# Tuning a nanobody against the molybdopterin synthase sulfur carrier subunit

The target was the molybdopterin synthase sulfur carrier subunit.

Target sequence: MTTIRVVLPAPLRTMVGLEREVDVTVQGEVTQRAVLDVLEREYPALLGTIRGRADGRRRAFIRFFACEEDLSHEDPDAPLPEAVVAGREPYIVLGAMAGG

Starting nanobody, numbered sequentially rather than by an antibody scheme: QVQLQESGGGLVQAGGSLRLSCAASGGTSIFNTMGWFRQAPGKEREFVAASLQDVDFTYYADSVRGRFTISRDNAKNTVYLEMNSLKPEDTAVYYCAAISDQSYLFIDEEEYDFWGQGTQVTVSS

The predicted pose of the binder on its target:
Amino acid sequence: MTTIRVVLPAPLRTMVGLEREVDVTVQGEVTQRAVLDVLEREYPALLGTIRGRADGRRRAFIRFFACEEDLSHEDPDAPLPEAVVAGREPYIVLGAMAGG
Amino acid sequence: QVQLQESGGGLVQAGGSLRLSCAASGGTSIFNTMGWFRQAPGKEREFVAASLQDVDFTYYADSVRGRFTISRDNAKNTVYLEMNSLKPEDTAVYYCAAISDQSYLFIDEEEYDFWGQGTQVTVSS
């Protein structure tokens, strides 16, 4: 099991009552999909805010970053960078909620 | 009324360094997102770097990654751009900008509500 530091932007943190980074524990291979799957399971209010509920695709105004790289267009099943897996760097979700 | 004021531009030889500063005044608090853009003669304004305070995140355009560093001094309400290993292609007017709302679309210049007047950086070959 691997603990991943996940950073959420203020609008999403407010929805789920988080004040800081949230730790997400992943079994098996650590990928973007695996992290987001656990995050949405632990915090169901996030369903549909990061990925579409029907298609599971990243929403247009959402970006994913780690280690100063934009991961938004990477294969969601590719392993996350070693520094993220080791807990040295966070996995970062950025974006605004649709609508105003 | 918020004002952004850049300083530190000038003429420098290729391979040299400059440090740009952008002081924010007239507001009540520091902006979460501040960034730098540049516009070379005859070109569209382009993203250079951004700093997002609430997530402790910095990001750079590919053309400057590894050479430029954005940083903040919240006590002075100031953002900096350290520019190293400068190239003639870095010649441009550099603009400081800030996002006033909760947008995290920091690459898109249309998301920035406040802009400085710009400071000229000229890199001679």
């Amino acid at each position: 099991m691997t603990t991943i530091r996940v950073v959420l932007p203020a609008p999403l943190r407010t929805m789920v009552g988080l004040e800081r980074e949230v730790d997400v524990t992943v079994q098996g291979e650590v990928t973007q999909r695996a992290v987001l799957d656990v995050l949405e399971r632990e915090y169901p209010a996030l369903l549909g805010t990061i990925r579409g509920r029907a298609d599971g695709r990243r929403r247009a105004f959402i970006r994913f970053f780690a280690c100063e790289e934009d991961l938004s267009h990477e294969d969601p099943d590719a392993p996350l960078p070693e520094a993220v897996v080791a807990g040295r760097e966070p996995y970062i979700v950025l974006g605004a909620m649709a609508g105003g | 009324q918020v004002q952004l004021q850049e300083s530190g531009g000038g003429l420098v030889q290729a391979g040299g360094s400059l440090r740009l500063s952008c002081a924010a005044s007239g507001g009540t608090s520091i902006f979460n997102t501040m960034g730098w853009f540049r516009q070379a003669p005859g070109k569209e304004r382009e993203f250079v770097a951004a700093s997002l305070q609430d997530v402790d995140f910095t990001y750079y355009a590919d053309s400057v990654r590894g050479r430029f560093t954005i940083s903040r001094d919240n006590a002075k309400n100031t953002v900096y751009l350290e520019m190293n290993s400068l190239k003639p292609e870095d010649t441009a007017v550099y603009y400081c900008a800030a996002i006033s709302d909760q947008s995290y679309l920091f690459i898109d210049e249309e998301e920035y509500d406040f802009w400085g007047q710009g400071t000229q950086v000229t890199v001679s070959s």

All structures and binding outcomes here were computed predictions, and none was measured in an experiment.

## Round 1

Y59->L + Y104->T + F106->I was predicted to reduce affinity compared with the starting design, which remained the reference. These three aromatics had all met the target: Y59 in CDR2 and F106 in CDR3 lay against target F65, while Y104 in CDR3 covered target P9, P11, L94 and G95 and hydrogen-bonded to the backbone of target A10. With smaller side chains, the binder could not be placed reliably. Lost aromatic surface was a plausible cause, though no single position could be blamed.

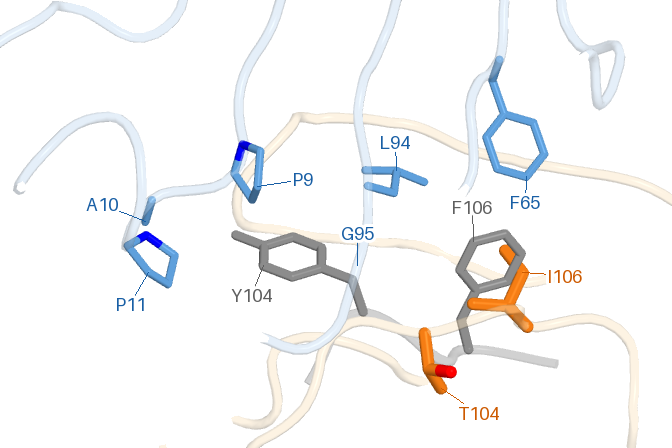
Y104->T + F106->I near target P9, A10, P11, F65 and L94, with old side chains in gray, new ones in orange and target residues in blue. The close-ups each come from a single predicted structure, whose polar contacts are dashed; the discussion ignores those that don't recur across predictions.

## Round 2

Per the model, F57->L + T58->R + E109->P probably enhanced recognition of the target. In CDR2, T58 had only grazed target E68, whereas the longer, positively charged R58 formed a salt bridge with it. L57 kept the phenylalanine's contacts with target F65 and I92 but gave up target L94, and position 109 in CDR3 made no lasting contact either way. Binder V55 also reached target I92, and binder Q102 reached target A98. The salt bridge was an appealing explanation, but it was not tested alone. This variant became the reference.

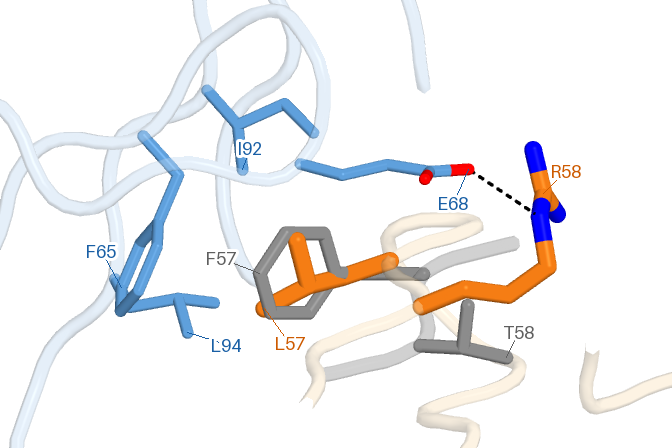
F57->L + T58->R beside target F65, E68, I92 and L94.

## Round 3

Put simply, D56->G + S103->G + D108->E made the binder stick more tightly in the prediction. None of the new residues held a steady contact. Previously, D56 in CDR2 had brushed target R20 and I92, and S103 in CDR3 had brushed target A96 and M97.

The gains appeared at binder D54, which acquired a salt bridge with target R13 and a hydrogen bond to the backbone of target A10, while binder Q102 let go of target A98. Glycine permits unusual backbone angles and may have let the loops settle differently. All three substitutions were carried forward.

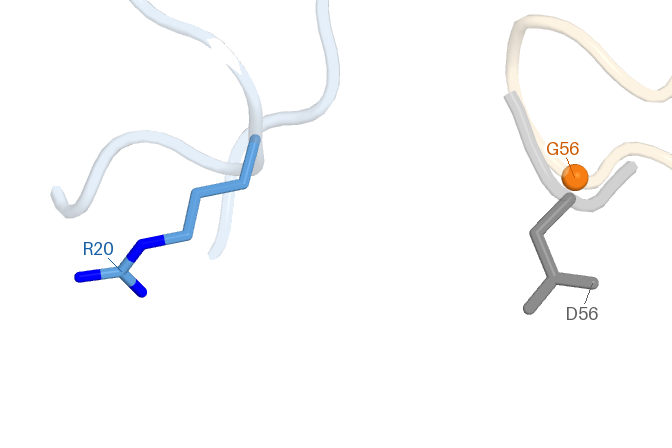
D56->G beside target R20.

## Round 4

The binder with R58->K + Y59->E + Y104->M was predicted to underperform the reference by a wide margin, and no dependable binding arrangement emerged. In the reference, Y59 rested against target F65 and the acidic target loop of E68, E69 and D70, where a glutamate would likely be repelled. Methionine removed the ring at 104 that had covered target F61, L94, G95 and A96. Lysine kept the charge that paired R58 with target E68, though with less reach. The set was dropped.

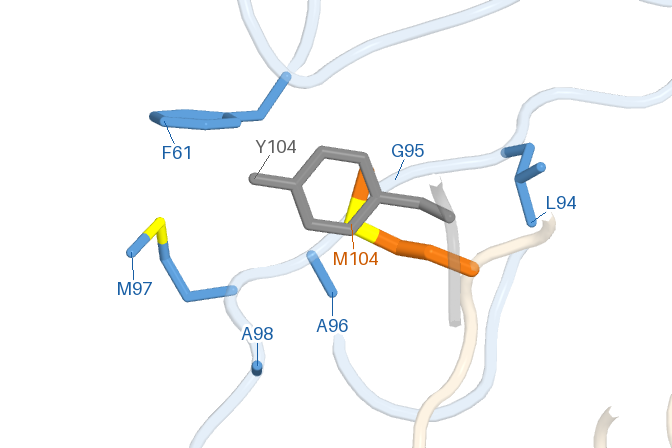
Y104->M laid onto the reference pose, near target F61, L94, G95 and A96.

## Round 5

With L57->F + D101->N + Q102->Y in place, the modelled binder appeared to fall far short of the reference. Some packing actually grew: F57 regained target L94, and Y102 in CDR3 settled against target A10 and P11, which glutamine had only skimmed. N101 lost just a faint contact with target G99. However, the salt bridges from binder D54 to target R13 and from binder R58 to target E68 vanished, as did the contact of binder V55 with target I92. The extra packing and a new bridge from binder R65 to target E68 apparently could not compensate, so the reference stood.

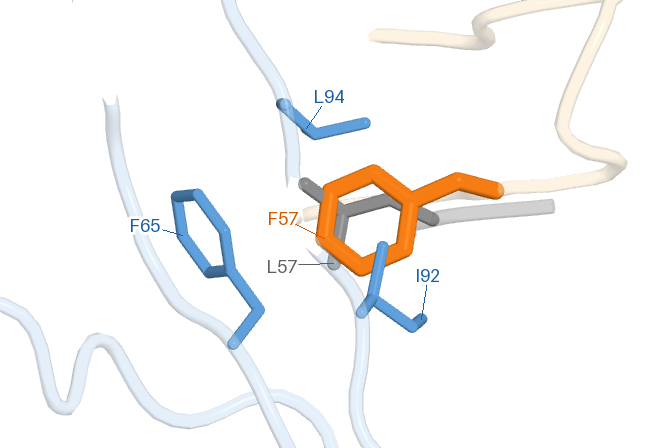
L57->F beside target F65, I92 and L94.

## Round 6

D54->S + R58->A + Y104->F was predicted to reduce affinity sharply relative to the reference, and it left the binder's position uncertain. Serine and alanine removed the charges that had paired with target R13 and E68, respectively. Phenylalanine kept the ring that had faced target F61 and L94 but lacked the hydroxyl. Losing both salt bridges seemed the likelier problem, although the combination could not establish that. Nothing was kept.

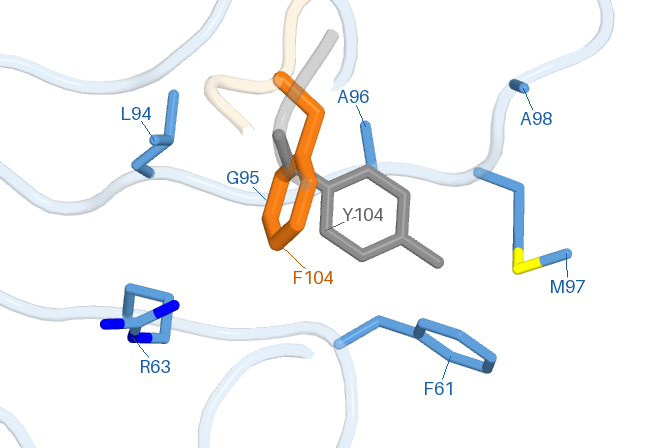
Y104->F superimposed on the reference pose, near target F61, R63, L94, G95 and A96.

## Round 7

According to the model, V55->P + Y59->F + F106->G probably impaired recognition severely, and no trustworthy complex resulted. V55 in CDR2 had nestled among target V7, P9, I92 and L94, a hydrophobic patch suited to a small branched side chain. Proline may have distorted that loop, while glycine at 106 deleted the ring lying on target F65 and L94. Position 59 also lost its hydroxyl, so there were several possible causes. The variant was discarded.

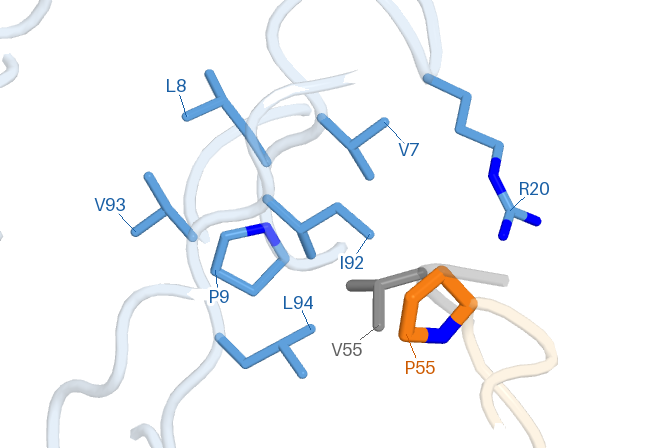
V55->P among target V7, P9, I92 and L94.

## Round 8

In plain terms, Y59->F alone was predicted to make the binder stick far less tightly. Tyrosine had contacted target F65, E68, E69 and D70, and removing only its hydroxyl left the binder without a reliable placement. That polar tip may have suited the acidic loop, although no specific hydrogen bond was seen to explain so large an effect. This substitution, which was not kept, could have accounted for round 7 by itself.

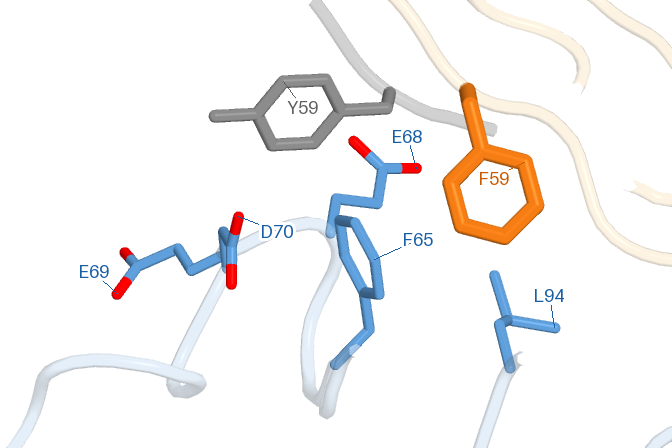
Y59->F beside target F65, E68, E69 and D70.

## Round 9

The binder carrying L52->W + D54->E + Y59->F trailed far behind the reference in predicted binding, and its orientation was unresolved. L52 in CDR2 had leaned on target L94, where tryptophan might have been too bulky. Glutamate lengthened the side chain that had engaged target A10 and R13. Because Y59->F was so damaging alone, this rejected variant said little about the other two substitutions.

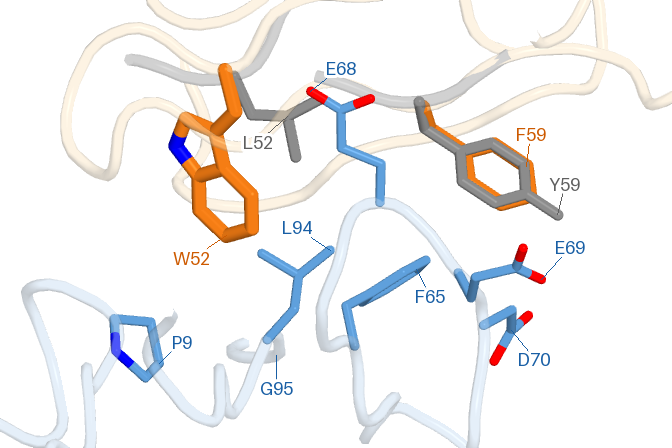
L52->W + Y59->F laid onto the reference pose, near target P9, F65, E68, E69, D70 and L94.

## Round 10

With V55->F in place, the binder appeared far weaker than the reference in the prediction, and it found no well-defined position. Valine had fitted among target V7, P9, I92 and L94. Phenylalanine is also hydrophobic but much larger, so size or shape was the likely issue: an oversized group in a snug site can hold the surrounding interface apart. Valine stayed.

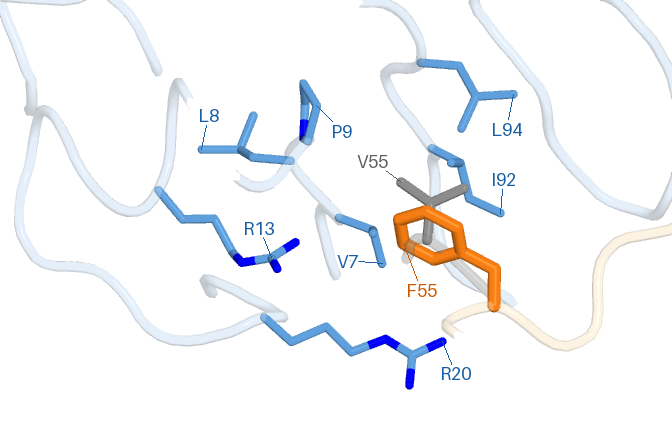
V55->F among target V7, P9, I92 and L94.

## Round 11

I107->T was predicted to enhance affinity compared with the reference. I107 in CDR3 had made only glancing contact with target R63, and threonine had no persistent target partner, so the contacts did not explain the gain. A smaller, more polar residue may simply have suited this part of the loop. The variant became the new reference.

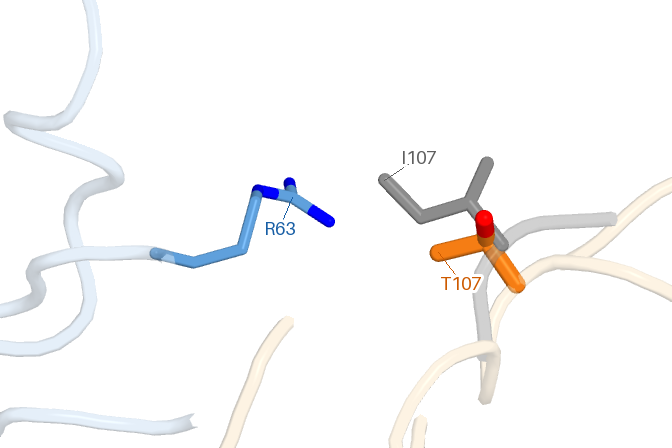
I107->T beside target R63.

## Round 12

Per the model, L57->F + R58->T + D101->N probably weakened recognition a great deal. Threonine gave up the salt bridge with target E68, and position 101 stayed off the target. F57 again reached target L94, but binder D54 lost its bridge to target R13, binder V55 lost target I92, and binder R65 lost target E69. The resemblance to round 5 suggested that the larger ring shifted CDR2, though both variants also contained D101->N. The reference was unchanged.

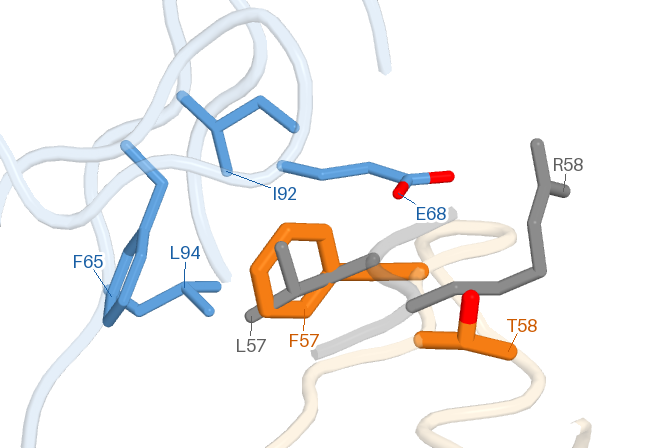
L57->F + R58->T beside target F65, E68, I92 and L94.

## Round 13

Simply put, F106->E made the modelled binder hold the target far less tightly. Phenylalanine had covered target F65 and L94, whereas glutamate made no stable contact, as one might expect of a charge facing hydrophobic strand residues. Binder L105 picked up target F65, but contacts were lost between binder D54 and target R20, binder Y59 and target D70, and binder R65 and target E69. The ring thus seemed to support the wider interface, and F106 was retained.

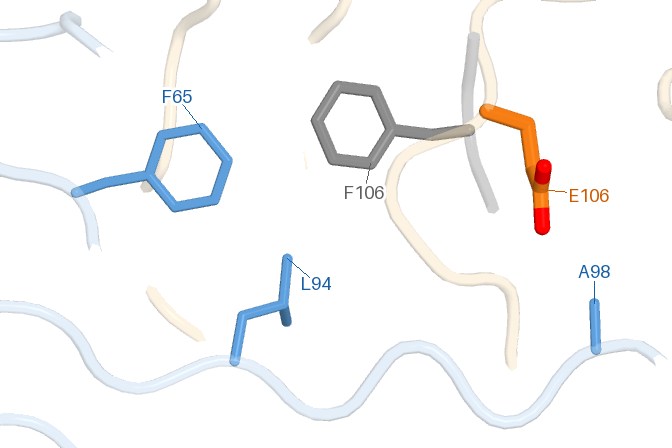
F106->E near target F65, L94 and A98.

## Round 14

The binder with Y59->I was computed to underperform the reference heavily, with no convincing fit to the target. Tyrosine had spanned target F65, E69 and D70. Isoleucine offered neither a flat ring nor a polar tip, and together with round 8 this suggested that hydrophobicity alone was insufficient here. Y59 stayed.

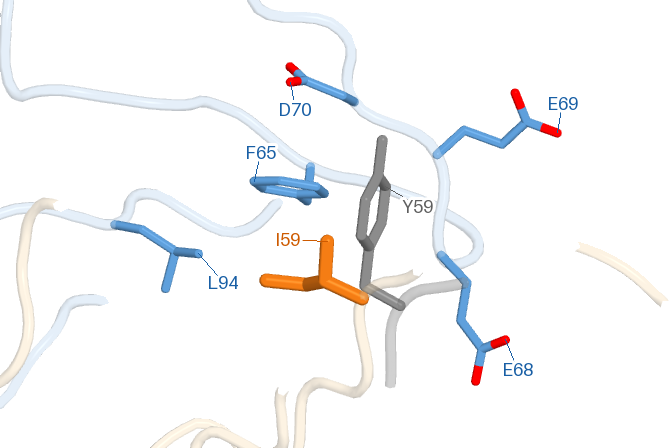
Y59->I beside target F65, E68, E69 and D70.

## Round 15

With Q53->N + R58->T + Q102->K in place, predicted binding appeared to drop far below that of the reference. T58 still hydrogen-bonded to target E68, but the salt bridge was gone, and binder R65 lost target E69. The other substitutions removed only marginal contacts, from Q53 in CDR2 to target R20 and from Q102 to target A10. The missing charge at 58 was a reasonable suspect, though it was not isolated. The set was not adopted.

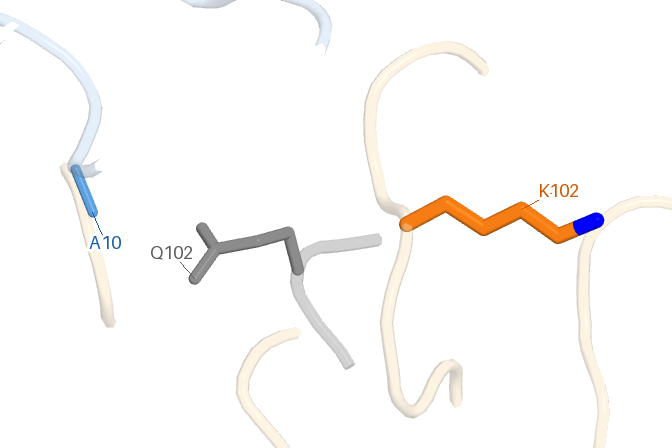
Q102->K beside target A10.

## Round 16

L57->I + Y104->G + F106->L was predicted to reduce affinity greatly compared with the reference, and the complex could not be modelled with confidence. Glycine removed the side chain lying over target L94 and G95, and leucine replaced the ring on target F65 and L94. Isoleucine altered the branching next to target F65 and I92. As in round 1, stripping both CDR3 rings plausibly cost too much packing. The reference stood.

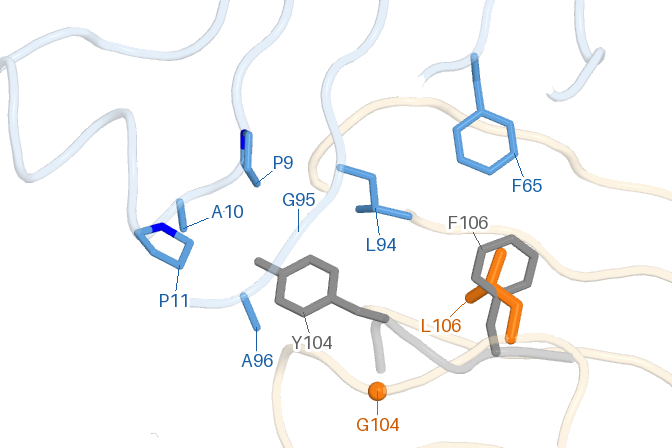
Y104->G + F106->L superimposed on the reference pose, near target P9, A10, F65, L94 and G95.

## Round 17

By the model's account, N32->D + L52->I + Q102->K probably improved recognition of the target. Direct contacts did not explain it: position 32 in CDR1 remained off the target, I52 had less contact with target L94 than leucine had, and K102 lost a faint touch on target A10.

Elsewhere, binder D54 gained target P9 and traded a backbone hydrogen bond with target R20 for one with target R13. Binder Y59 gained target E68, while binder R65 lost target E69. A small repositioning may have been responsible. All three substitutions entered the reference, which also made Q102->K a less likely culprit in round 15.

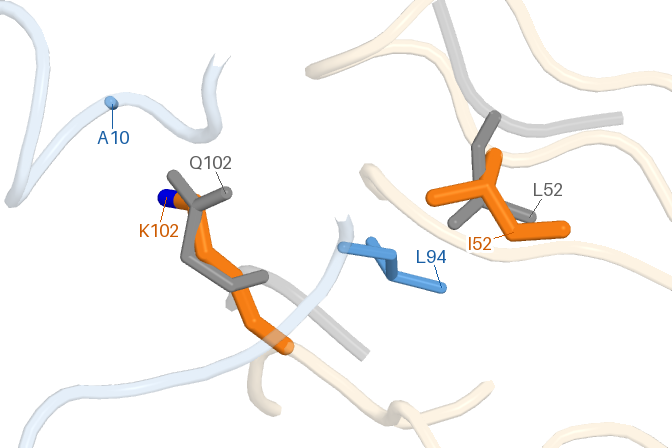
L52->I + Q102->K near target A10 and L94.

## Round 18

Put simply, Y104->I left the binder predicted to stick about as tightly as before. Like tyrosine, isoleucine lay against target F61, R63 and L94 and made a backbone hydrogen bond with target R63, and it also reached target G95. In this background, a sizeable hydrophobic side chain seemed sufficient without a ring. With no clear gain, the reference kept Y104.

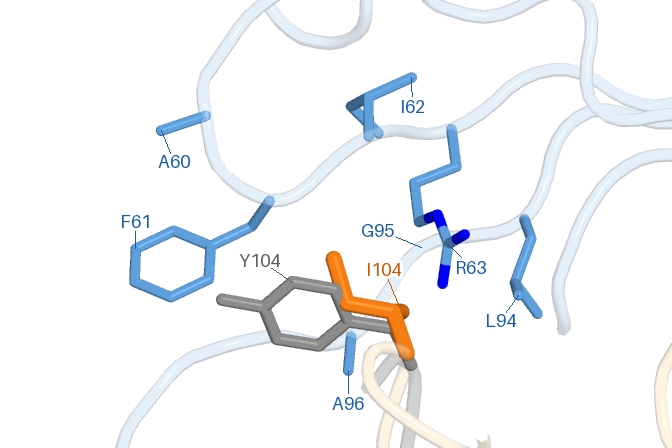
Y104->I beside target F61, R63, L94 and G95.

## Round 19

The binder with D54->E + R58->N + F106->M was predicted to underperform the reference badly. E54 preserved the contacts with target P9 and A10 and the salt bridge with target R13, although its backbone hydrogen bond moved to target R20. Position 58 only grazed target E68, both before and after.

M106, however, disengaged from target F65 and L94, and binder L105 took up target F65. Binder Y59 lost target E68 and E69, and binder Y104 lost its backbone bond to target R63. The parallel with round 13 pointed toward position 106 without proving it. The variant was dropped.

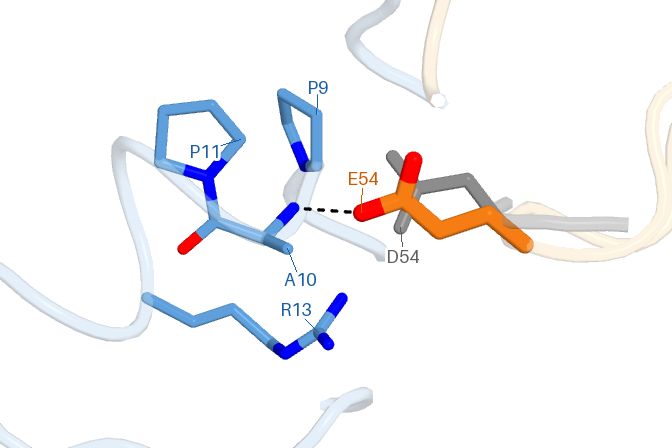
D54->E near target P9, A10, P11 and R13.

## The best design and what the predictions favored

The best design came from round 17 and was predicted to bind far better than the start, with a confidently modelled interface. It carried N32->D + L52->I + D56->G + F57->L + T58->R + Q102->K + S103->G + I107->T + D108->E + E109->P.

Final sequence: QVQLQESGGGLVQAGGSLRLSCAASGGTSIFDTMGWFRQAPGKEREFVAASIQDVGLRYYADSVRGRFTISRDNAKNTVYLEMNSLKPEDTAVYYCAAISDKGYLFTEPEEYDFWGQGTQVTVSS

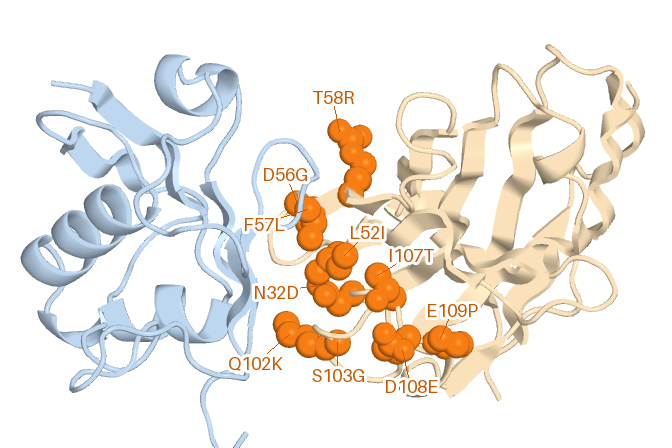
The whole final complex, with the target in pale blue, the binder in pale orange and side chains that differ from the start as orange spheres.

The predictions favored closely fitted hydrophobic side chains over the target's strands. These were a compact V55 among target V7, P9, I92 and L94, a leucine at 57 against target F65 and I92, and an aromatic F106 over target F65 and L94. Position 104 accepted either tyrosine or isoleucine against target F61, R63 and L94. Position 59 favored tyrosine specifically, between target F65 and the acidic loop.

Around that core, the predictions favored complementary polar groups. An acidic D54 paired with target R13 and bonded to the backbone of target A10, while the binder's framework residues Y60 and R65 met target E68. Arginine at 58 also looked worth keeping, although it was never varied alone and its salt bridge had faded in the final model.

The clearest things to avoid were replacing Y59, putting a bulky ring at 55 and putting an acid at 106. Combinations that restored F57 or removed both CDR3 rings also fared poorly. Predicted gains came mostly from leaving the main contact residues intact and adjusting their neighbours, often to smaller side chains.